# Recognizing a strand edge on a bacterial adenine-specific DNA methyltransferase

A tryptophan, its broad indole ring available to a partner, marked the binding site on this bacterial adenine-specific DNA methyltransferase. It lay on a β-strand flanked by helices, and the starting design was a 67-residue minibinder. All structures and binding effects described here were computed, not measured.

Target sequence: MKHSFARKLRREQTDVERKLWYALRDRRFQGFKFRRQQPVGTYIVDFVCFDAKLIIELDGGQHGDDAHLVYDGARSERLKADGFRVLRFWNYEVIENFDGVLEGIERVLPQTCKT

Starting binder: QQVFLDIKTTDPEEILRQVDRAVDSAPPGTFIFVRTPYGETYPFGNNLSKEEILKRVREMIKVYLNR

In the starting model, the binder's third strand paired with the target through backbone hydrogen bonds from Thr41 to target Val86 and Arg88. The binder's second helix covered target Trp90, while its second strand leaned on the target helix bearing Arg107.

## The paired strand and its surroundings

The first candidate put tryptophan in place of Glu40 and tyrosine in place of Pro43, both on the binder's third strand. The pair severely compromised predicted affinity. Glu40 had hydrogen-bonded to target Ser76 and formed a salt bridge with target Arg88, while Pro43 had rested on target Leu87 and Phe89. No reliable binding mode emerged. Lost charge pairing or excess bulk could have been responsible.

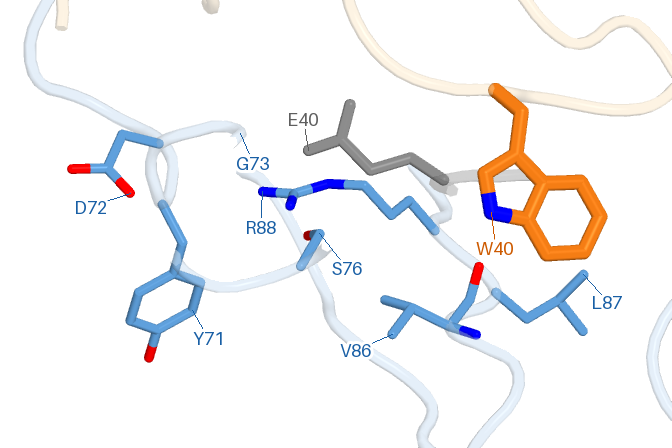
Tryptophan in place of binder Glu40, overlaid on the earlier pose near target Ser76 and Arg88, with the old side chain gray, the new one orange and target residues blue. Each close-up shows one of several predicted models, with close polar atoms joined by dashes; some don't hold up in repeat predictions, and the text doesn't count them.

Valine in place of Tyr42 on that strand, with tyrosine in place of Arg56 on the binder's second helix, was flagged in the predictions as probably far looser than the running best. Tyr42 had engaged target Arg88 and Trp90, and Arg56 had touched target Trp90 and Tyr92 while forming a salt bridge with Glu93. The candidate could not be placed with confidence, and neither substitution could be blamed alone.

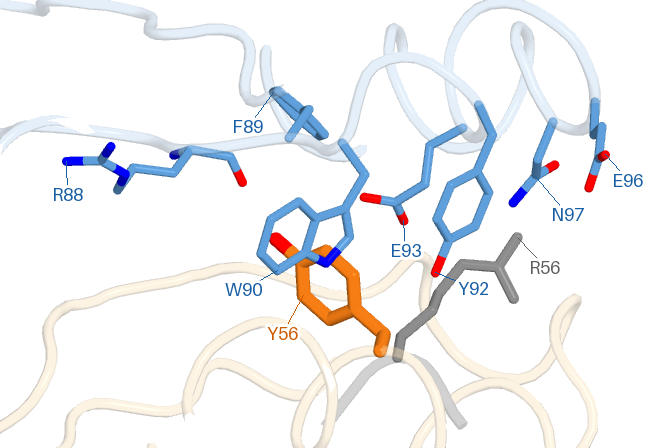
Tyrosine in place of binder Arg56, overlaid on the earlier pose near target Trp90, Tyr92 and Glu93.

The computed affinity conferred by aspartate in place of binder Glu40 exceeded that of the running best. The shorter acid kept the hydrogen bond to target Ser76 and the salt bridge to target Arg88, although binder Tyr42 lost its hydrogen bond to that arginine. Aspartate may have made the same polar contacts with less flexibility to surrender. This candidate became the running best.

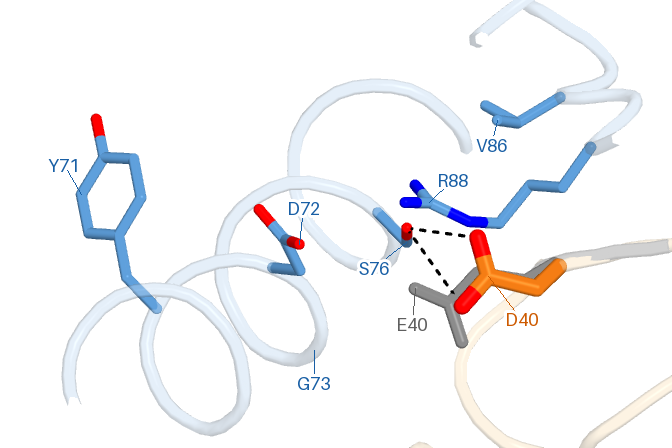
Aspartate in place of binder Glu40, beside target Ser76, Val86 and Arg88.

Following two substitutions in binder loops, leucine in place of Tyr38 and phenylalanine in place of Leu48, predicted affinity turned out lower. Leu38 preserved the backbone hydrogen bond and packing with target Glu77, and Phe48 settled against target Asn97, which leucine had only grazed. Binder Phe4 and Pro37 also gained contacts, so the contact pattern did not explain the decline.

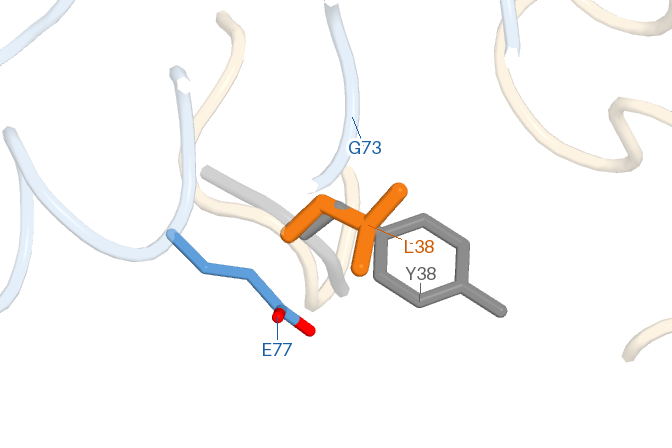
Leucine in place of binder Tyr38, beside target Gly73 and Glu77.

## The target helix bearing Arg107

The model suggested that glutamate in place of Gln2, on the binder's first strand, did not appreciably affect recognition. A hydrogen bond to target Arg107 became a salt bridge, whose benefit may have been offset by the cost of taking water from the charges. The substitution was not kept.

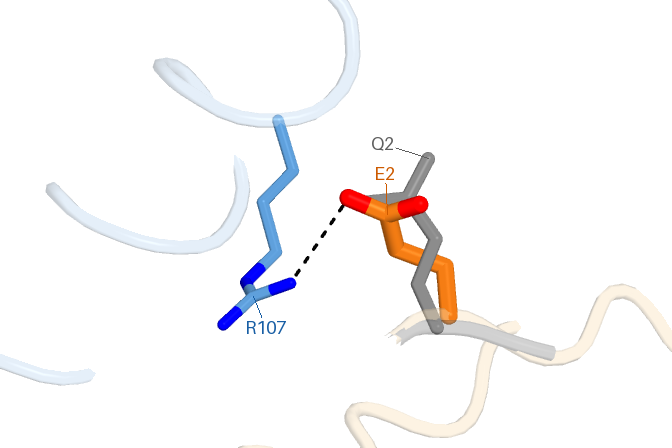
Glutamate in place of binder Gln2, beside target Arg107.

The candidate with methionine in place of Phe33, on the binder's second strand, and isoleucine in place of Val63, on its second helix, was expected to bind about as well as the running best. Met33 still touched target Arg107 but gave up the ring's contacts with Leu87, Gly104 and Val108. Ile63 stayed on target Leu69 and Trp90 and also reached Tyr71. Loss and gain may have cancelled, and neither substitution was carried forward.

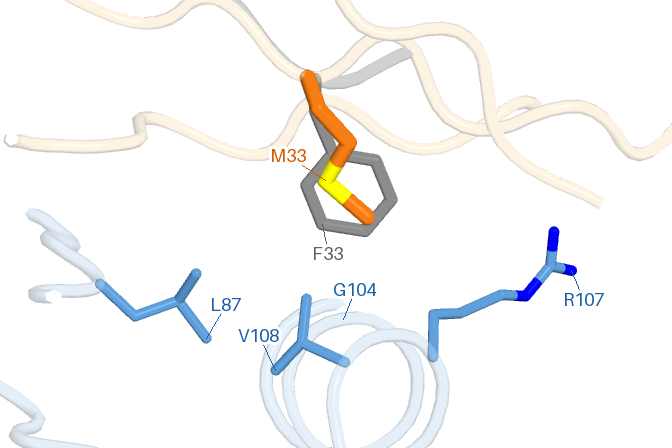
Methionine in place of binder Phe33, among target Leu87, Gly104, Arg107 and Val108.

Arginine in place of the binder's terminal Gln1, with valine in place of Phe33, sharply compromised modelled affinity. The Gln1 backbone had hydrogen-bonded to target Arg107, and the new complex had no dependable geometry. Valine may have been too short for the surface under Phe33, or the added positive charge may have repelled target Arg107.

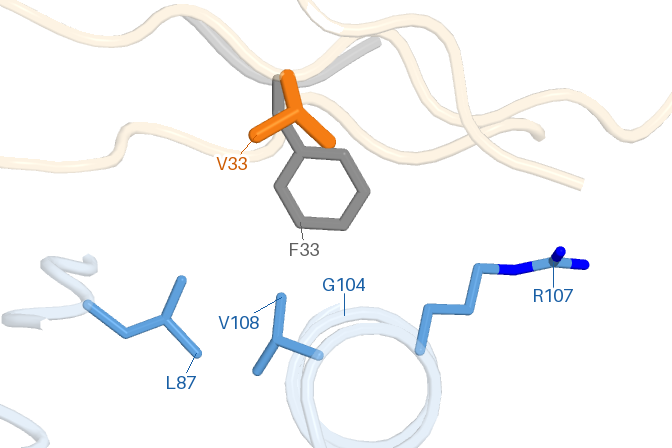
Valine in place of binder Phe33, among target Leu87, Gly104, Arg107 and Val108.

Glutamine in place of Phe31 on the binder's second strand, combined with glutamate in place of Arg56, was predicted to be much looser than the running best. Phe31 had lain across target Glu103, Gly104 and Arg107, and Arg56 had paired with target Glu93. No convincing arrangement was found. Removing a ring from above the glycine and facing an acid with another acid were both plausible causes.

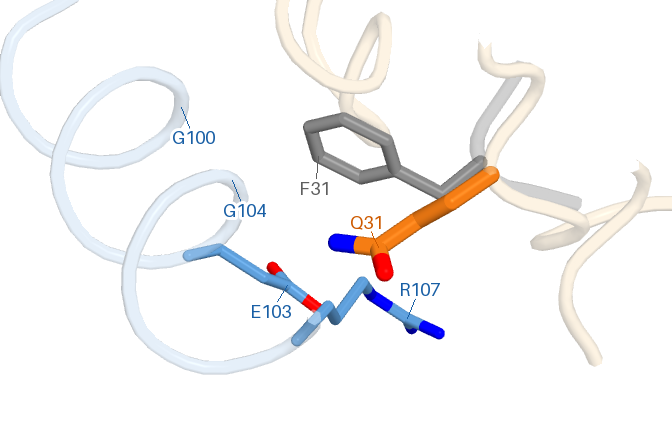
Glutamine in place of binder Phe31, overlaid on the earlier pose near target Glu103, Gly104 and Arg107.

## The binder's central strands and adjoining loops

The predicted affinity conferred by aspartate in place of Asn47, in the loop after the binder's third strand, trailed that of the running best. Both side chains hydrogen-bonded to target Asn97, so no lost contact accounted for the difference. A negative charge may have been unwelcome beside this acid-rich stretch of the target.

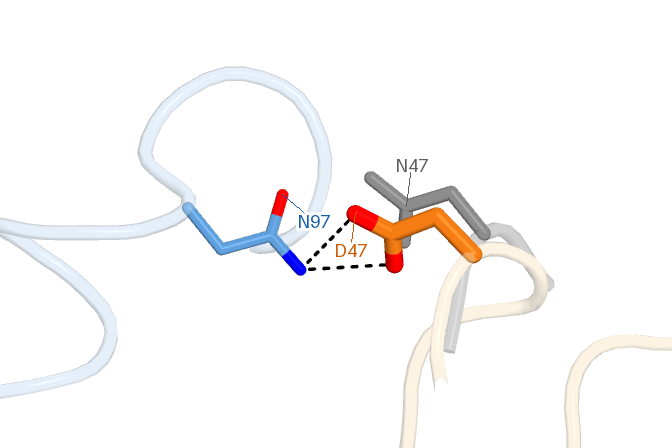
Aspartate in place of binder Asn47, beside target Asn97.

With isoleucine in place of binder Tyr42, computed affinity turned out far lower. In the running best, the tyrosine lay against target Arg88 without a hydrogen bond, and its replacement left the binder's position uncertain. This single substitution suggested that a flat ring suited the arginine better than a branched aliphatic group, consistent with the earlier candidate carrying valine here.

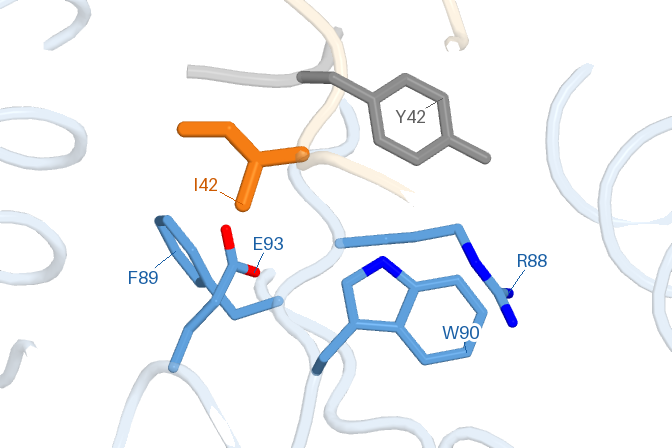
Isoleucine in place of binder Tyr42, near target Arg88, Phe89 and Trp90.

The model suggested that glutamine in place of binder Asp40, with leucine in place of Met60 on the second helix, greatly hindered recognition. Asp40 had bridged target Ser76 and Arg88, whereas Met60 had only brushed target Trp90. No trustworthy complex resulted. Loss of the salt bridge seemed the likelier cause, though an effect of Leu60 could not be excluded.

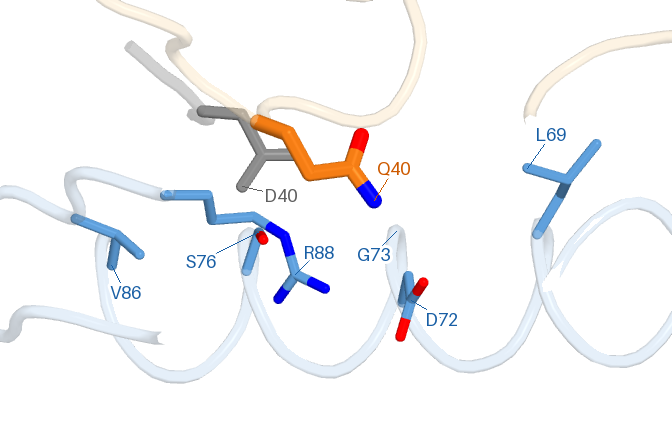
Glutamine in place of binder Asp40, near target Ser76, Val86 and Arg88.

The candidate with aspartate in place of Pro37, in the loop before the binder's third strand, was expected to bind less tightly than the running best. Either residue made only glancing contact with target Lys80, and the acid formed no salt bridge to it. Proline may have helped by stiffening the loop.

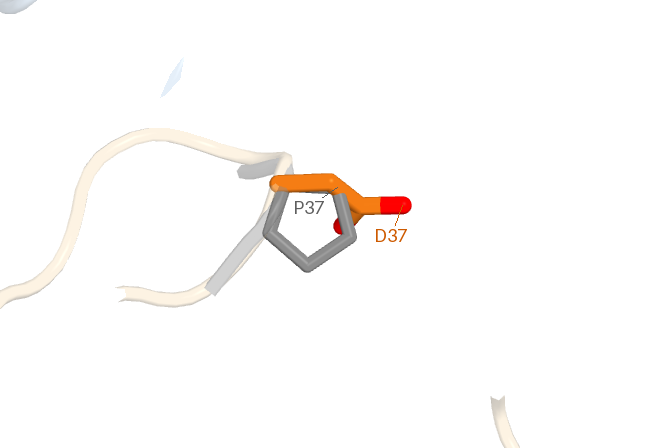
Aspartate in place of binder Pro37, with no target residue near enough to be drawn.

Tyrosine in place of Phe31 and isoleucine in place of Phe33, on the binder's second strand, heavily compromised predicted affinity. The original rings had together covered target Leu87 and the helix face from Glu103 to Val108, and the new contacts could not be assigned reliably. A poorly accommodated hydroxyl or a β-branched side chain may have spoiled the fit.

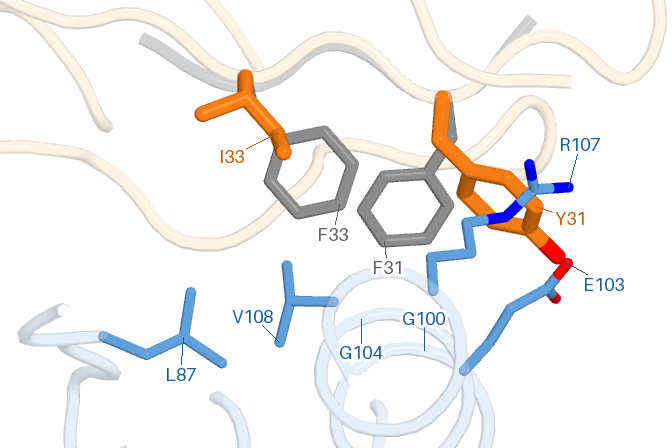
Tyrosine and isoleucine in place of binder Phe31 and Phe33, overlaid on the earlier pose near target Leu87, Gly104, Arg107 and Val108.

Proline in place of binder Gln1, with glutamate in place of Asp40, was flagged by the model as probably looser than the running best. Pro1 kept the backbone hydrogen bond to target Arg107, and Glu40 still engaged target Ser76 and Arg88. The result agreed with the earlier preference for the shorter acid, although proline might also have contributed.

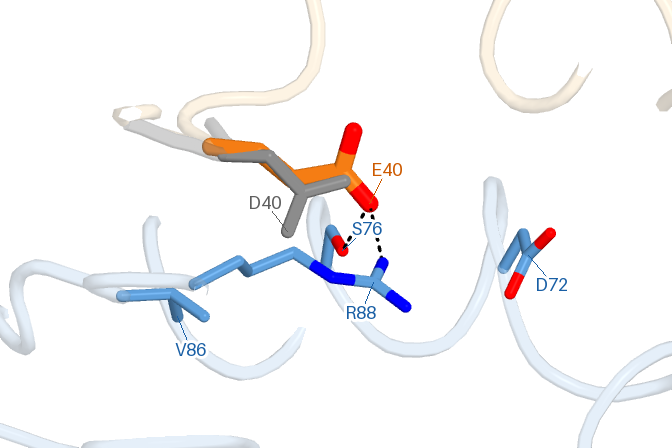
Glutamate in place of binder Asp40, beside target Ser76, Val86 and Arg88.

The computed affinity conferred by tryptophan in place of binder Asp40 fell far behind that of the running best. No well-defined binding mode remained. The bulky, neutral indole could not replace the salt bridge to target Arg88 and probably crowded the paired strands, which may also explain the first candidate.

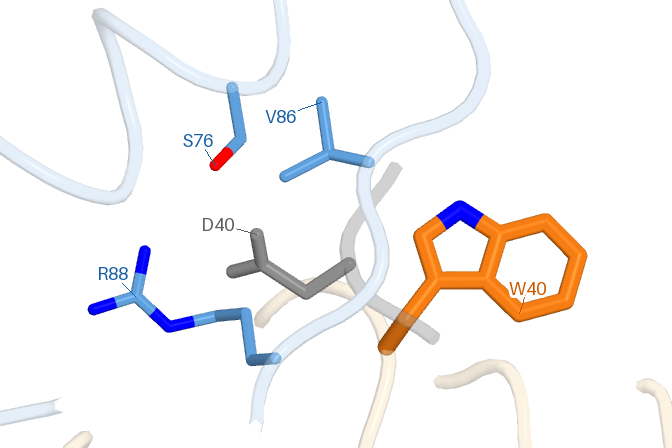
Tryptophan in place of binder Asp40, overlaid on the earlier pose near target Ser76, Val86 and Arg88.

## The target surface around Tyr71 and Trp90

With phenylalanine in place of Val63 and isoleucine in place of Tyr64, near the end of the binder's second helix, predicted affinity turned out higher. Valine had touched target Leu69 and Trp90, and the larger ring extended to target Asp59 and Tyr71 as well. Ile64 also met Tyr71, whereas Tyr64 had made no lasting contact, and binder Asn66 gained a hydrogen bond to the Tyr71 backbone. Fuller coverage of this aromatic patch probably helped. Both substitutions joined Asp40 in the running best.

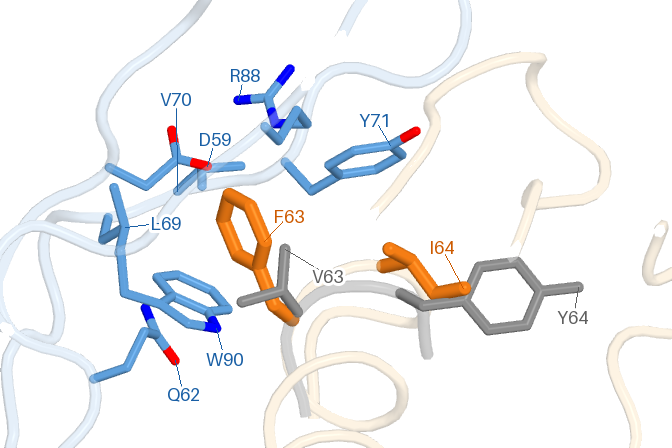
Phenylalanine and isoleucine in place of binder Val63 and Tyr64, near target Asp59, Leu69, Tyr71 and Trp90.

The model suggested that histidine in place of Lys55 and phenylalanine in place of Met60, on the same binder helix, strongly hindered recognition. Position 55 had no persistent target contact before or after, and position 60 still only skimmed target Trp90. Binder Glu59 lost a hydrogen bond to target Tyr92, but other contacts appeared, leaving so large a decline unexplained.

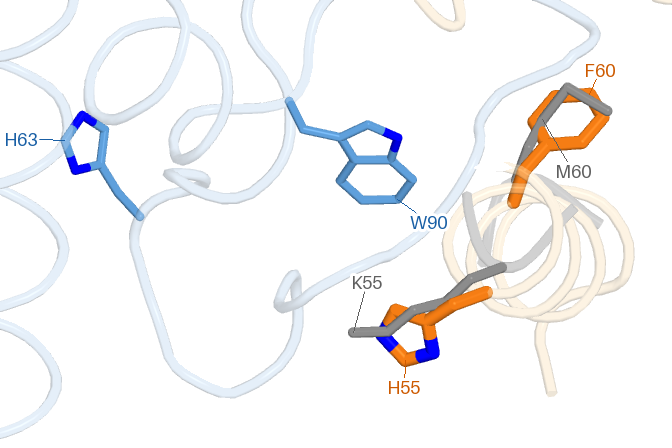
Phenylalanine and histidine in place of binder Met60 and Lys55, with target His63 and Trp90.

The candidate with glutamate in place of binder Gln2 and valine in place of Phe63 was expected to bind less tightly than the running best. Glu2 again formed a salt bridge with target Arg107. Val63 touched target Tyr71 but not Asp59, Leu69 or Trp90, and binder Asn66 lost its hydrogen bond. Because Glu2 alone had earlier made little difference, removal of the ring was the likelier cause.

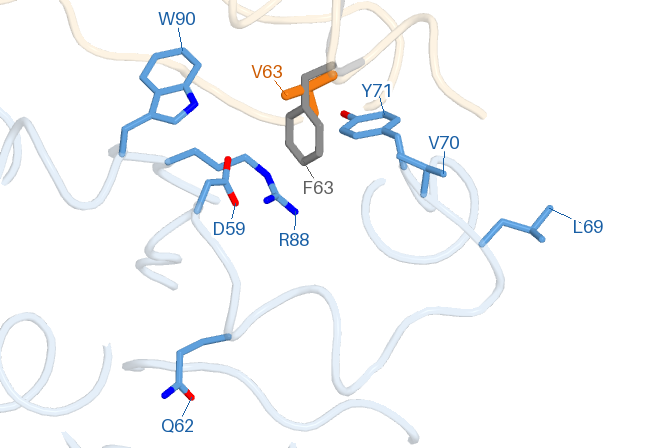
Valine in place of binder Phe63, near target Asp59, Leu69, Tyr71 and Trp90.

## The interface as a whole

The best design overall carried aspartate in place of Glu40, phenylalanine in place of Val63 and isoleucine in place of Tyr64. It was predicted to bind far better than the starting design, through a confidently modelled interface.

Final binder: QQVFLDIKTTDPEEILRQVDRAVDSAPPGTFIFVRTPYGDTYPFGNNLSKEEILKRVREMIKFILNR

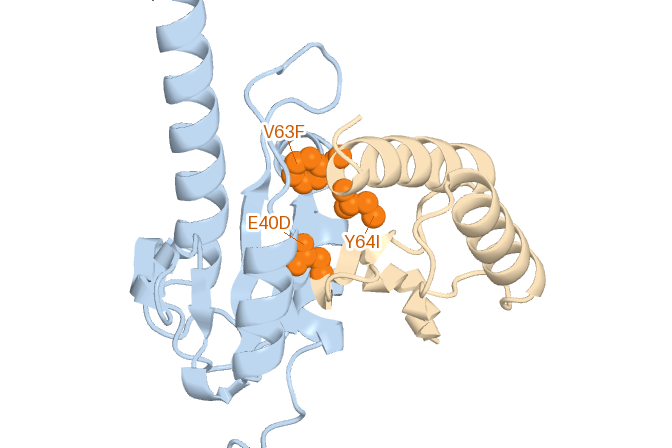
The whole final complex, with the target pale blue, the binder pale orange and the side chains that differ from the start as orange spheres.

The predictions favored a binder that paired its backbone with the target strand at Thr41, with Pro43 resting on target Leu87 and Phe89. Single substitutions gave the clearest preferences: a short acid at binder position 40 for target Ser76 and Arg88, tyrosine over isoleucine at 42, and proline at 37 and asparagine at 47 over aspartate.

On the less direct evidence of combined substitutions, they favored phenylalanines at binder positions 31 and 33 against the target's Arg107 helix, arginine at 56 opposite target Glu93, and phenylalanine at 63 with isoleucine at 64 over the target's Tyr71 and Trp90 patch. They argued against neutral or bulky residues at 40 and β-branched residues at 42, and more tentatively against β-branched residues at 33 or replacing binder Met60. Added contacts alone did not ensure tighter predicted binding.